Changes to a minibinder against a Paracoccus DUF192 protein

The binder covered a surface made of one helix and neighbouring loops on the target, a DUF192 domain-containing protein from Paracoccus. All structures and outcomes here came from a structural model and are unverified predictions.

Target sequence: MVEVSVEIADTPETRAQGLMFRRELQRGKGMLFIYETPQPVSFWMRNTLIPLDMIFIDARGEVRHVHTMARPLDETSIPGAAPGDVAPERLMVLEVPGGDAARLGIRPGMALSHPRLPQEAALSPCD

Starting binder, 85 residues: SNFGGVTVEEDKDGNFTAILDDKHSAKAVPNDDDADEDDEEKDVEYTVTLTEKKGDDVKEAELTLTLPRKLMKDYLDTLLINYAQ

Backbone model:
């Protein structure tokens, strides 16, 4: 139902780059950060010039936390888990333009279908 | 600028060297361009090498980056902090 066209950041160096100094990101596009193993993550907006929504996804593809409208250049740490989440590990993070999570209806509890998820554990497997 | 604990220096040839700690560093070299020394706002293409020491091994990763020279110190500072995570 909902599709986002993504650039992939799946190495330490590409994740380190992220969207730093990007001047634009079109609606319906994003960057999908993929980690080698599920782990707690945090993000910031240092050197990031456009507002972003951050969508934190666990190893089953469940959206566990959405941080909306992260402010450009804000160096405050954004945790990938809400306070009290006993399962804070994330495998993927999707960054989209600020406001796109709401526009696309992306919210906690939704399931991502993506070939890079472990398919046996995925809530919404491919095929 | 040394505002994240990263030391970033530019040499006379326009290369940048960034050091976060004894395990993480980066070097950015302009790709054989006639970089305009008088226009630090002009985009320059760099080859960036990230170095991580893991035990006895040294790992290197390479990126290509296009950015104005004036932003390079801030970029490399943040890049290394993110890379070390």
């Amino acid at each position: 139902m909902v599709e986002v066209s993504v650039e992939i950041a799946d190495t330490p160096e590409t994740r380190a780059q992220g969207l730093m100094f990007r001047r634009e990101l079109q609606r319906g596009k994003g960057m999908l950060f993929i980690y080698e193993t599920p782990q707690p993550v945090s993000f910031w907006m240092r050197n990031t010039l456009i507002p972003l929504d951050m969508i934190f996804i666990d190893a089953r593809g469940e959206v566990r936390h959405v941080h909306t409208m992260a402010r450009p250049l804000d160096e405050t740490s954004i945790p990938g888990a809400a306070p009290g989440d006993v399962a804070p590990e994330r495998l993927m993070v999707l960054e989209v333009p600020g406001g796109d999570a709401a526009r696309l209806g992306i919210r906690p509890g939704m399931a991502l279908s993506h070939p890079r998820l472990p398919q046996e554990a995925a809530l919404s497997p491919c095929d | 600028s040394n505002f994240g604990g990263v030391t970033v220096e530019e040499d006379k040839d326009g290369n940048f060297t960034a050091i976060l700690d004894d395990k993480h560093s980066a070097k950015a070299v302009p790709n054989d361009d006639d970089a305009d020394e008088d226009d630090e706002e002009k985009d320059v293409e760099y080859t960036v090498t990230l170095t991580e020491k893991k035990g006895d091994d040294v790992k290197e990763a390479e990126l290509t980056l296009t950015l104005p020279r004036k932003l390079m110190k801030d970029y490399l500072d943040t890049l290394l902090i993110n890379y070390a995570q």

The target's helix presented P12, E13, A16 and Q17, and its loops presented M20, F21, W44, R46 and N47. The binder met them with two strands, carrying L50, A61, L63 and L67, and a helix whose contacts ran from L71 to Y83. Every change was made in the binder, on the best design so far, called the parent sequence.

Trial 1 changed D77E and L79M in the binder's helix, with a predicted stabilizing effect on binding. E77 kept the aspartate's salt bridge to target R46 and also packed against it, plausibly thanks to its extra methylene. M79 lay against target A16, Q17 and M20, as leucine had. Binder L63 lost contact with Q17, and T78 with W44. Neither change could be credited alone, and both entered the parent sequence.

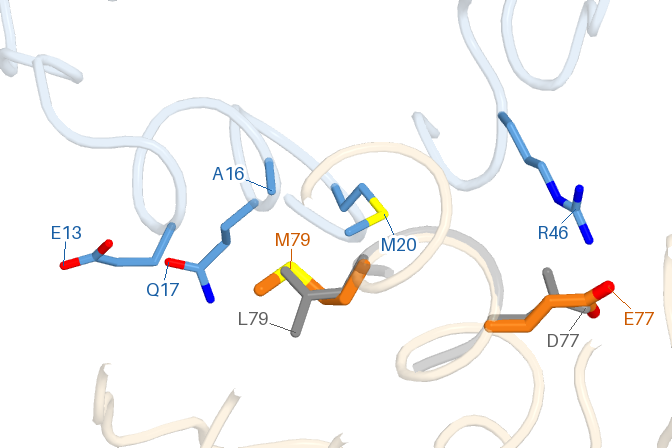
D77E and L79M near target E13, A16, Q17, M20 and R46, with old side chains gray, new ones orange and target residues blue. Dashes in these pictures mark polar contacts in a single prediction; the text follows the consensus of the predictions, so the two can differ.

In trial 2, the Y83F variant was predicted to perform far worse against the target than the parent sequence. This helix tyrosine had rested on target P12 and E13, whereas phenylalanine touched only P12. Only a hydroxyl was removed, suggesting that the ring's polar tip mattered beside the charged glutamate.

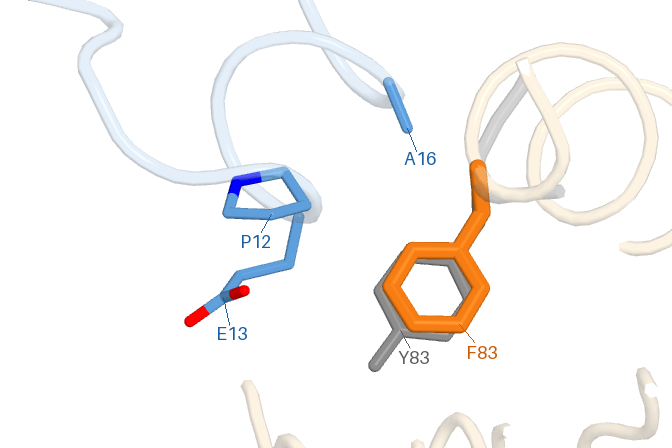
Y83F with target P12, E13 and A16.

With L71K and Y83N, in trial 3, the complex was expected to form far less readily. The model could not place the binder reliably. One change put a charge where helix residue L71 had met the ring of target F21, and the other removed the ring lying against P12 and E13. Either could have been responsible.

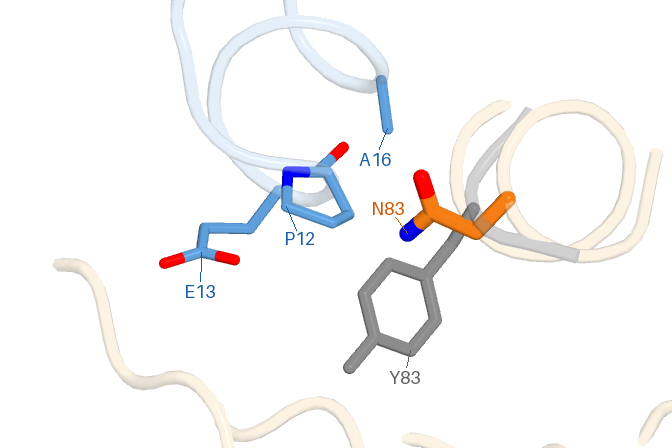
Y83N laid onto the parent's pose, with target P12, E13 and A16.

Trial 4 made the strand change L67V, computed to be strongly destabilizing for binding. Leucine had packed against target F21, and with valine no dependable binding position emerged. Valine is also hydrophobic, but it is shorter and branches nearer the backbone, so the fit probably depended on shape.

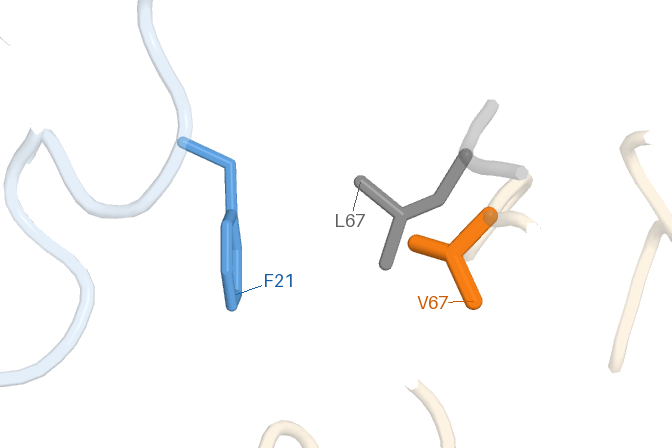
L67V with target F21.

The E77W variant of trial 5 fell far below the parent sequence in predicted binding. The model left its position on the target uncertain. Tryptophan can stack against arginine, but it is bulky and uncharged and could not have replaced the glutamate's salt bridge to target R46.

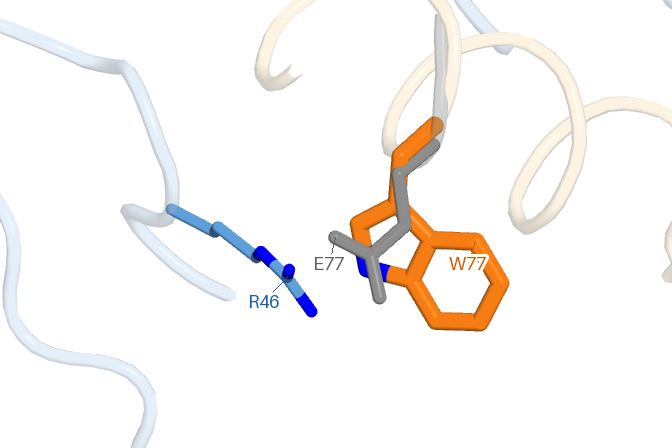
E77W laid onto the parent's pose, with target R46.

When the binder underwent F3E and N82V in trial 6, the complex was predicted to form much less easily. Loop position 3 had no consistent contact with the target before or after. In the helix, N82 had hydrogen-bonded to target W44 and the backbone of A16, while valine merely packed against both residues. Losing those bonds was the visible explanation, although F3E may have contributed.

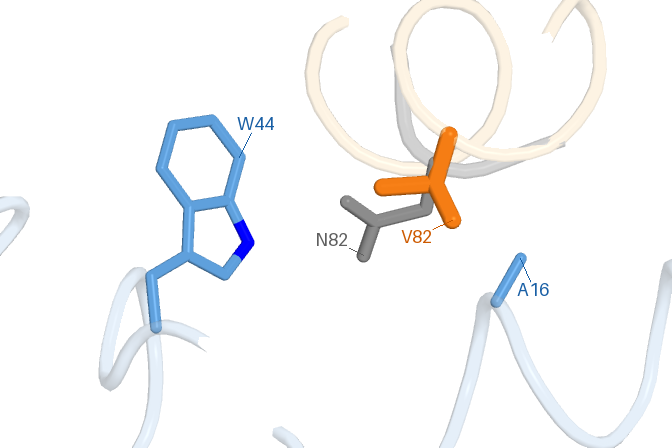
N82V with target A16 and W44.

The change in trial 7 was L50F, and the predicted verdict was strongly destabilizing. This strand leucine had leaned on target E13, and the variant had no trustworthy pose. A rigid ring may have been too large for the space.

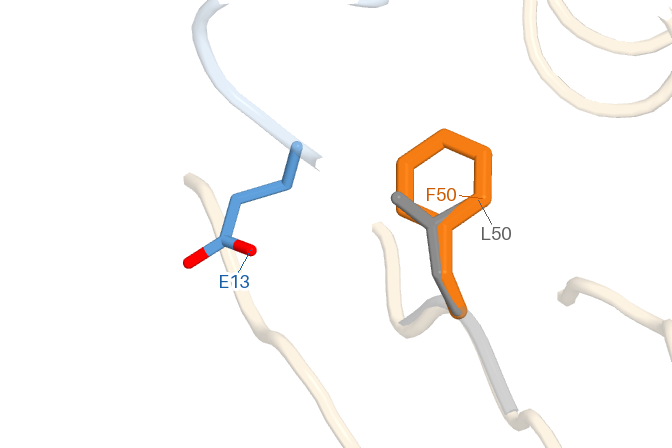
L50F laid onto the parent's pose, with target E13.

In trial 8, the L63R variant was modelled as performing worse than the parent sequence. The strand leucine had packed against target E13, but arginine settled against Q17 without forming a salt bridge to the glutamate. Binder D74 gained a salt bridge to R46, and Y75 gained packing on Q17. These gains apparently did not offset losing the leucine.

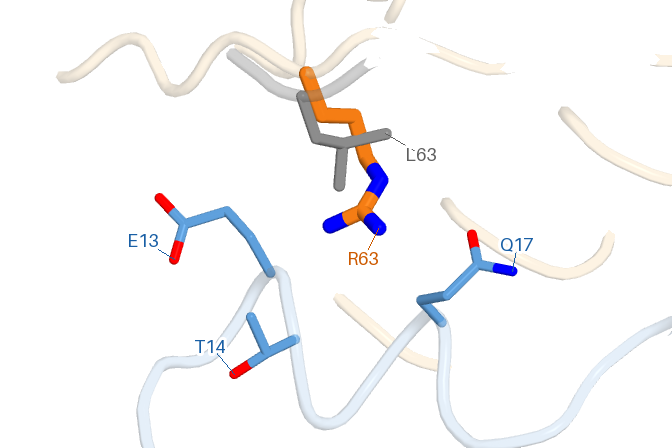
L63R with target E13, T14 and Q17.

After L65F, in trial 9, the complex was expected to form more readily. The strand leucine had only grazed target Q17, whereas phenylalanine packed against both Q17 and F21. The larger ring probably filled spare room and gave F21 another aromatic partner. F65 joined E77 and M79 in the parent sequence.

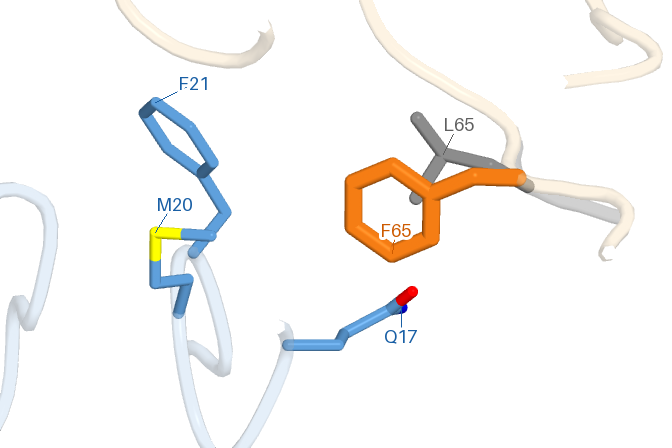
L65F with target Q17, M20 and F21.

Trial 10 introduced T78Y, which sharply destabilized binding in the prediction. This helix threonine had nestled among target M20, W44 and R46 while hydrogen-bonding to R46 and N47. With tyrosine the model found no convincing arrangement, suggesting that so enclosed a site could not take a large side chain.

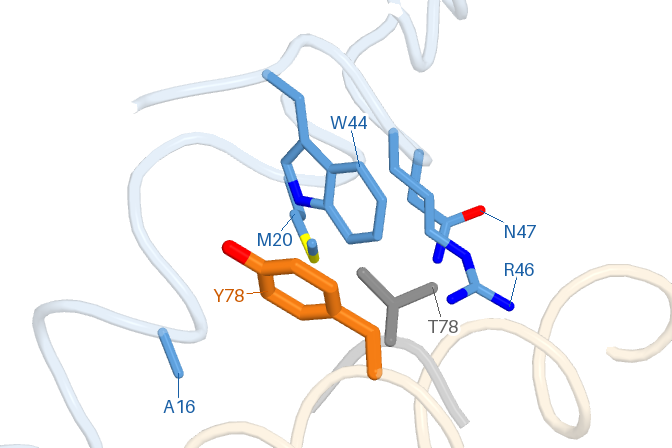
T78Y with target A16, M20, W44, R46 and N47.

The variant in trial 11, with helix changes Y75Q and N82E, was predicted to do far worse than the parent sequence. Y75 had hydrogen-bonded to target Q17 and covered M20 and F21. N82 had bonded to W44 and to the A16 backbone, a role that glutamate, lacking a side-chain hydrogen donor, might not fill. The variant could not be placed with confidence, and the two effects could not be separated.

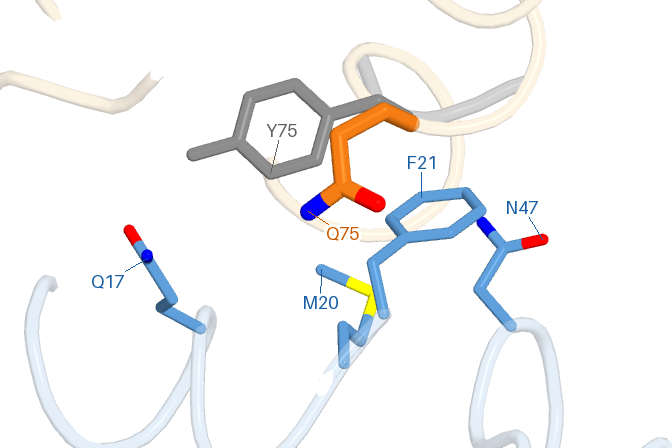
Y75Q laid onto the parent's pose, with target Q17, M20, F21 and N47.

With L63F and N82P, trial 12 gave a complex expected to form far less readily. Its geometry was uncertain. Proline removed the amide that had bonded to target A16 and W44, and it tends to disrupt helices. The larger ring at position 63, beside target E13, may also have played a part.

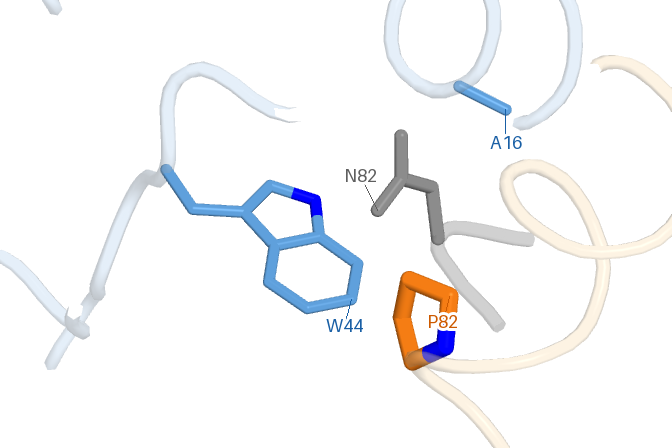
N82P laid onto the parent's pose, with target A16 and W44.

Trial 13 made Y75Q alone, and it was computed to be severely destabilizing. Again there was no reliable pose, so this change was sufficient to account for trial 11. Glutamine could in principle hydrogen-bond to target Q17, but it lacked the broad ring that had covered M20 and F21.

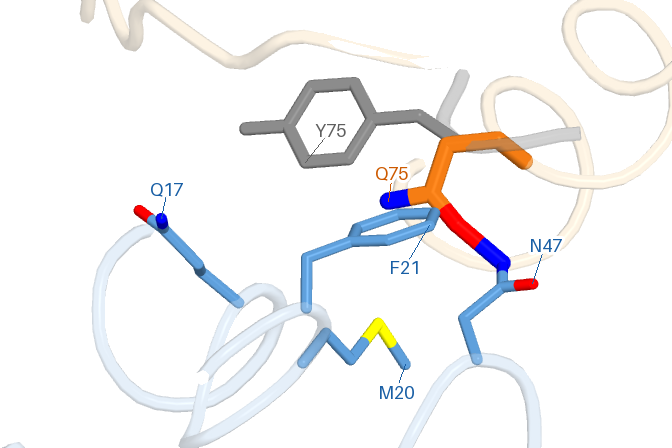
Y75Q with target Q17, M20, F21 and N47.

In trial 14, the variant with L50Q and Y83M trailed the parent sequence badly in predicted binding. The model did not settle on a placement. Both original residues had packed against target E13, and Y83 against P12 as well. A polar group at 50, the missing tyrosine at 83, or both could have unsettled this patch.

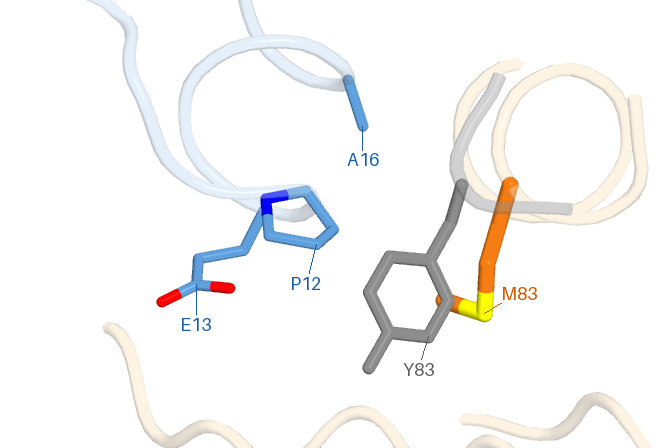
Y83M laid onto the parent's pose, with target P12, E13 and A16.

Given L67Y in trial 15, the binder was expected to form its complex much less readily. Tyrosine kept contact with target F21 and added a hydrogen bond to Q17, and binder Y75 gained packing on Q17. However, binder F65 lost contact with F21, perhaps crowded by the new ring. Together with L67V, this suggested that position 67 needed leucine's size and shape.

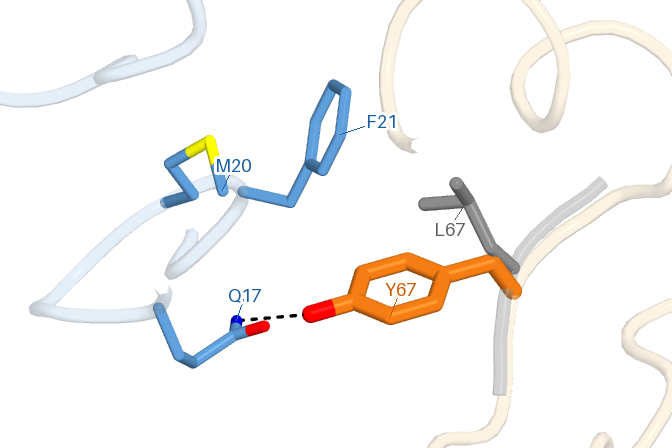
L67Y with target Q17, M20 and F21.

Trial 16 changed I81S, with a predicted destabilizing effect. The helix isoleucine had packed against target W44, which serine scarcely reached. Binder F3 came into contact with W44 and R46, while E77 lost its packing on R46. The loop phenylalanine apparently could not make up for the lost hydrophobic cover.

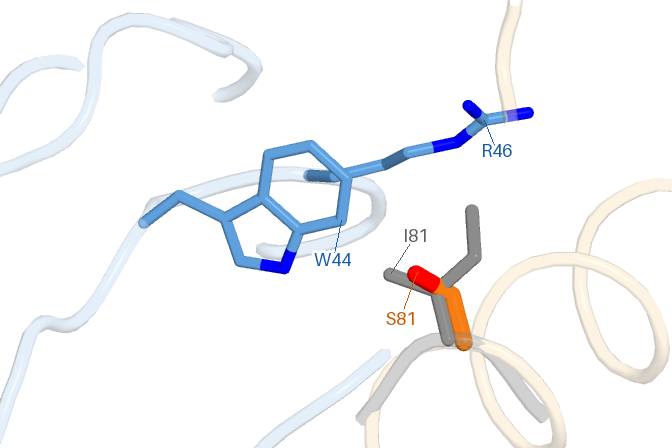
I81S with target W44 and R46.

The T78R and I81L variant of trial 17 was modelled as performing far worse than the parent sequence. It had no credible pose. Arginine put a long, positive side chain into the threonine's site next to target R46, also positive, and leucine altered the shape facing W44. Crowding at 78 would agree with T78Y, but neither change was tested alone.

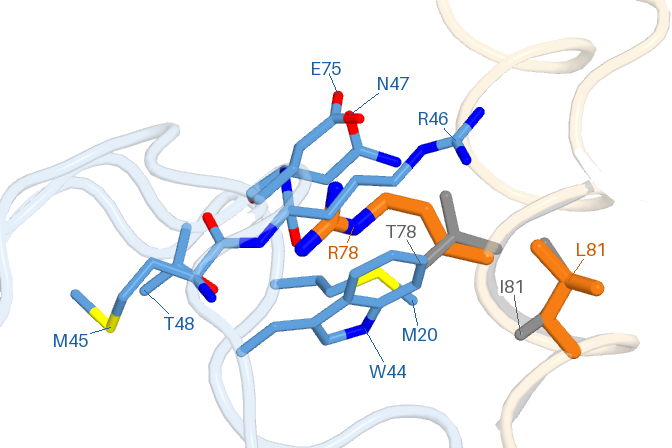
T78R and I81L laid onto the parent's pose, with target M20, W44, R46 and N47.

After M79I and I81E, in trial 18, the complex was predicted to form less readily. I79 kept the contacts with target A16, Q17 and M20. E81 gave up packing on W44 for a salt bridge to R46, while binder E77 lost its packing on that arginine and T78 lost its hydrogen bond to it. Uncovering W44 probably cost something, as with I81S, though M79I could have shared the blame.

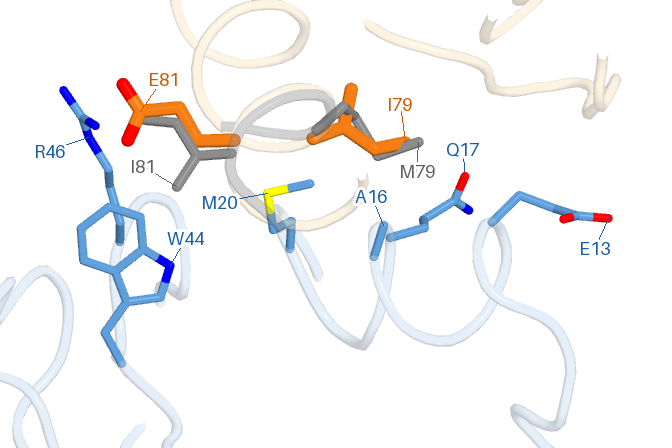
M79I and I81E with target A16, Q17, M20, W44 and R46.

Trial 19 combined L63F and F65V, computed to be strongly destabilizing for binding. F63 still packed against target E13, but binder Y83 no longer did. V65 made no lasting contact where phenylalanine had met Q17 and F21. That loss fitted the lesson of trial 9, although the pair's effects were not separated.

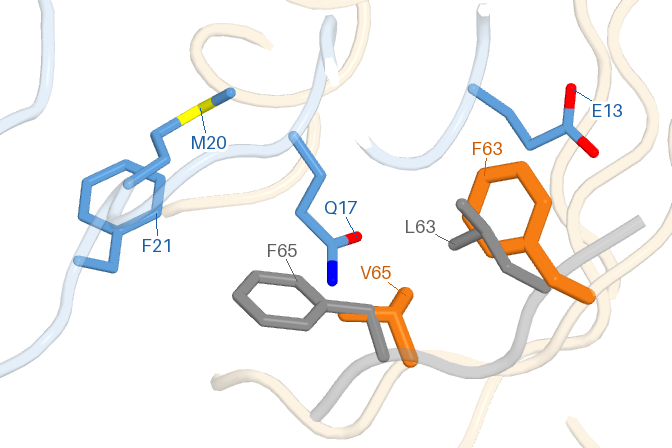
L63F and F65V with target E13, Q17, M20 and F21.

The best design overall was that of trial 9, carrying L65F, D77E and L79M. Its interface was modelled with confidence, and its predicted binding was far better than that of the starting binder.

Final sequence: SNFGGVTVEEDKDGNFTAILDDKHSAKAVPNDDDADEDDEEKDVEYTVTLTEKKGDDVKEAELTFTLPRKLMKDYLETMLINYAQ

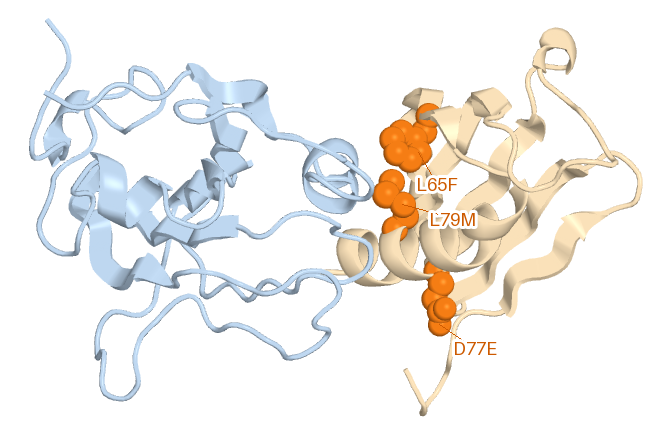
The final complex, with the target pale blue, the binder pale orange and the side chains that differ from the start as orange spheres.

The predictions favored a binder that surrounded target F21 with closely fitted side chains: phenylalanine at 65, leucine at 67 and 71, and tyrosine at 75, which also covered M20 and bonded to Q17. Around target W44, R46 and N47, they favored an acid at 77, a small polar threonine at 78 and a hydrophobic isoleucine at 81. Along the target's helix, the preferred design had leucines at 50 and 63 against E13, methionine at 79, asparagine at 82 linking A16 and W44, and tyrosine with its hydroxyl at 83. Support for positions 71, 79 and 82 came only from paired changes.

The predictions argued against extra bulk at 50, 67 and 78, smaller side chains at 67, 75 and 81, arginine at 63, and losing the charge at 77. New salt bridges or hydrogen bonds did not rescue variants that gave up existing packing.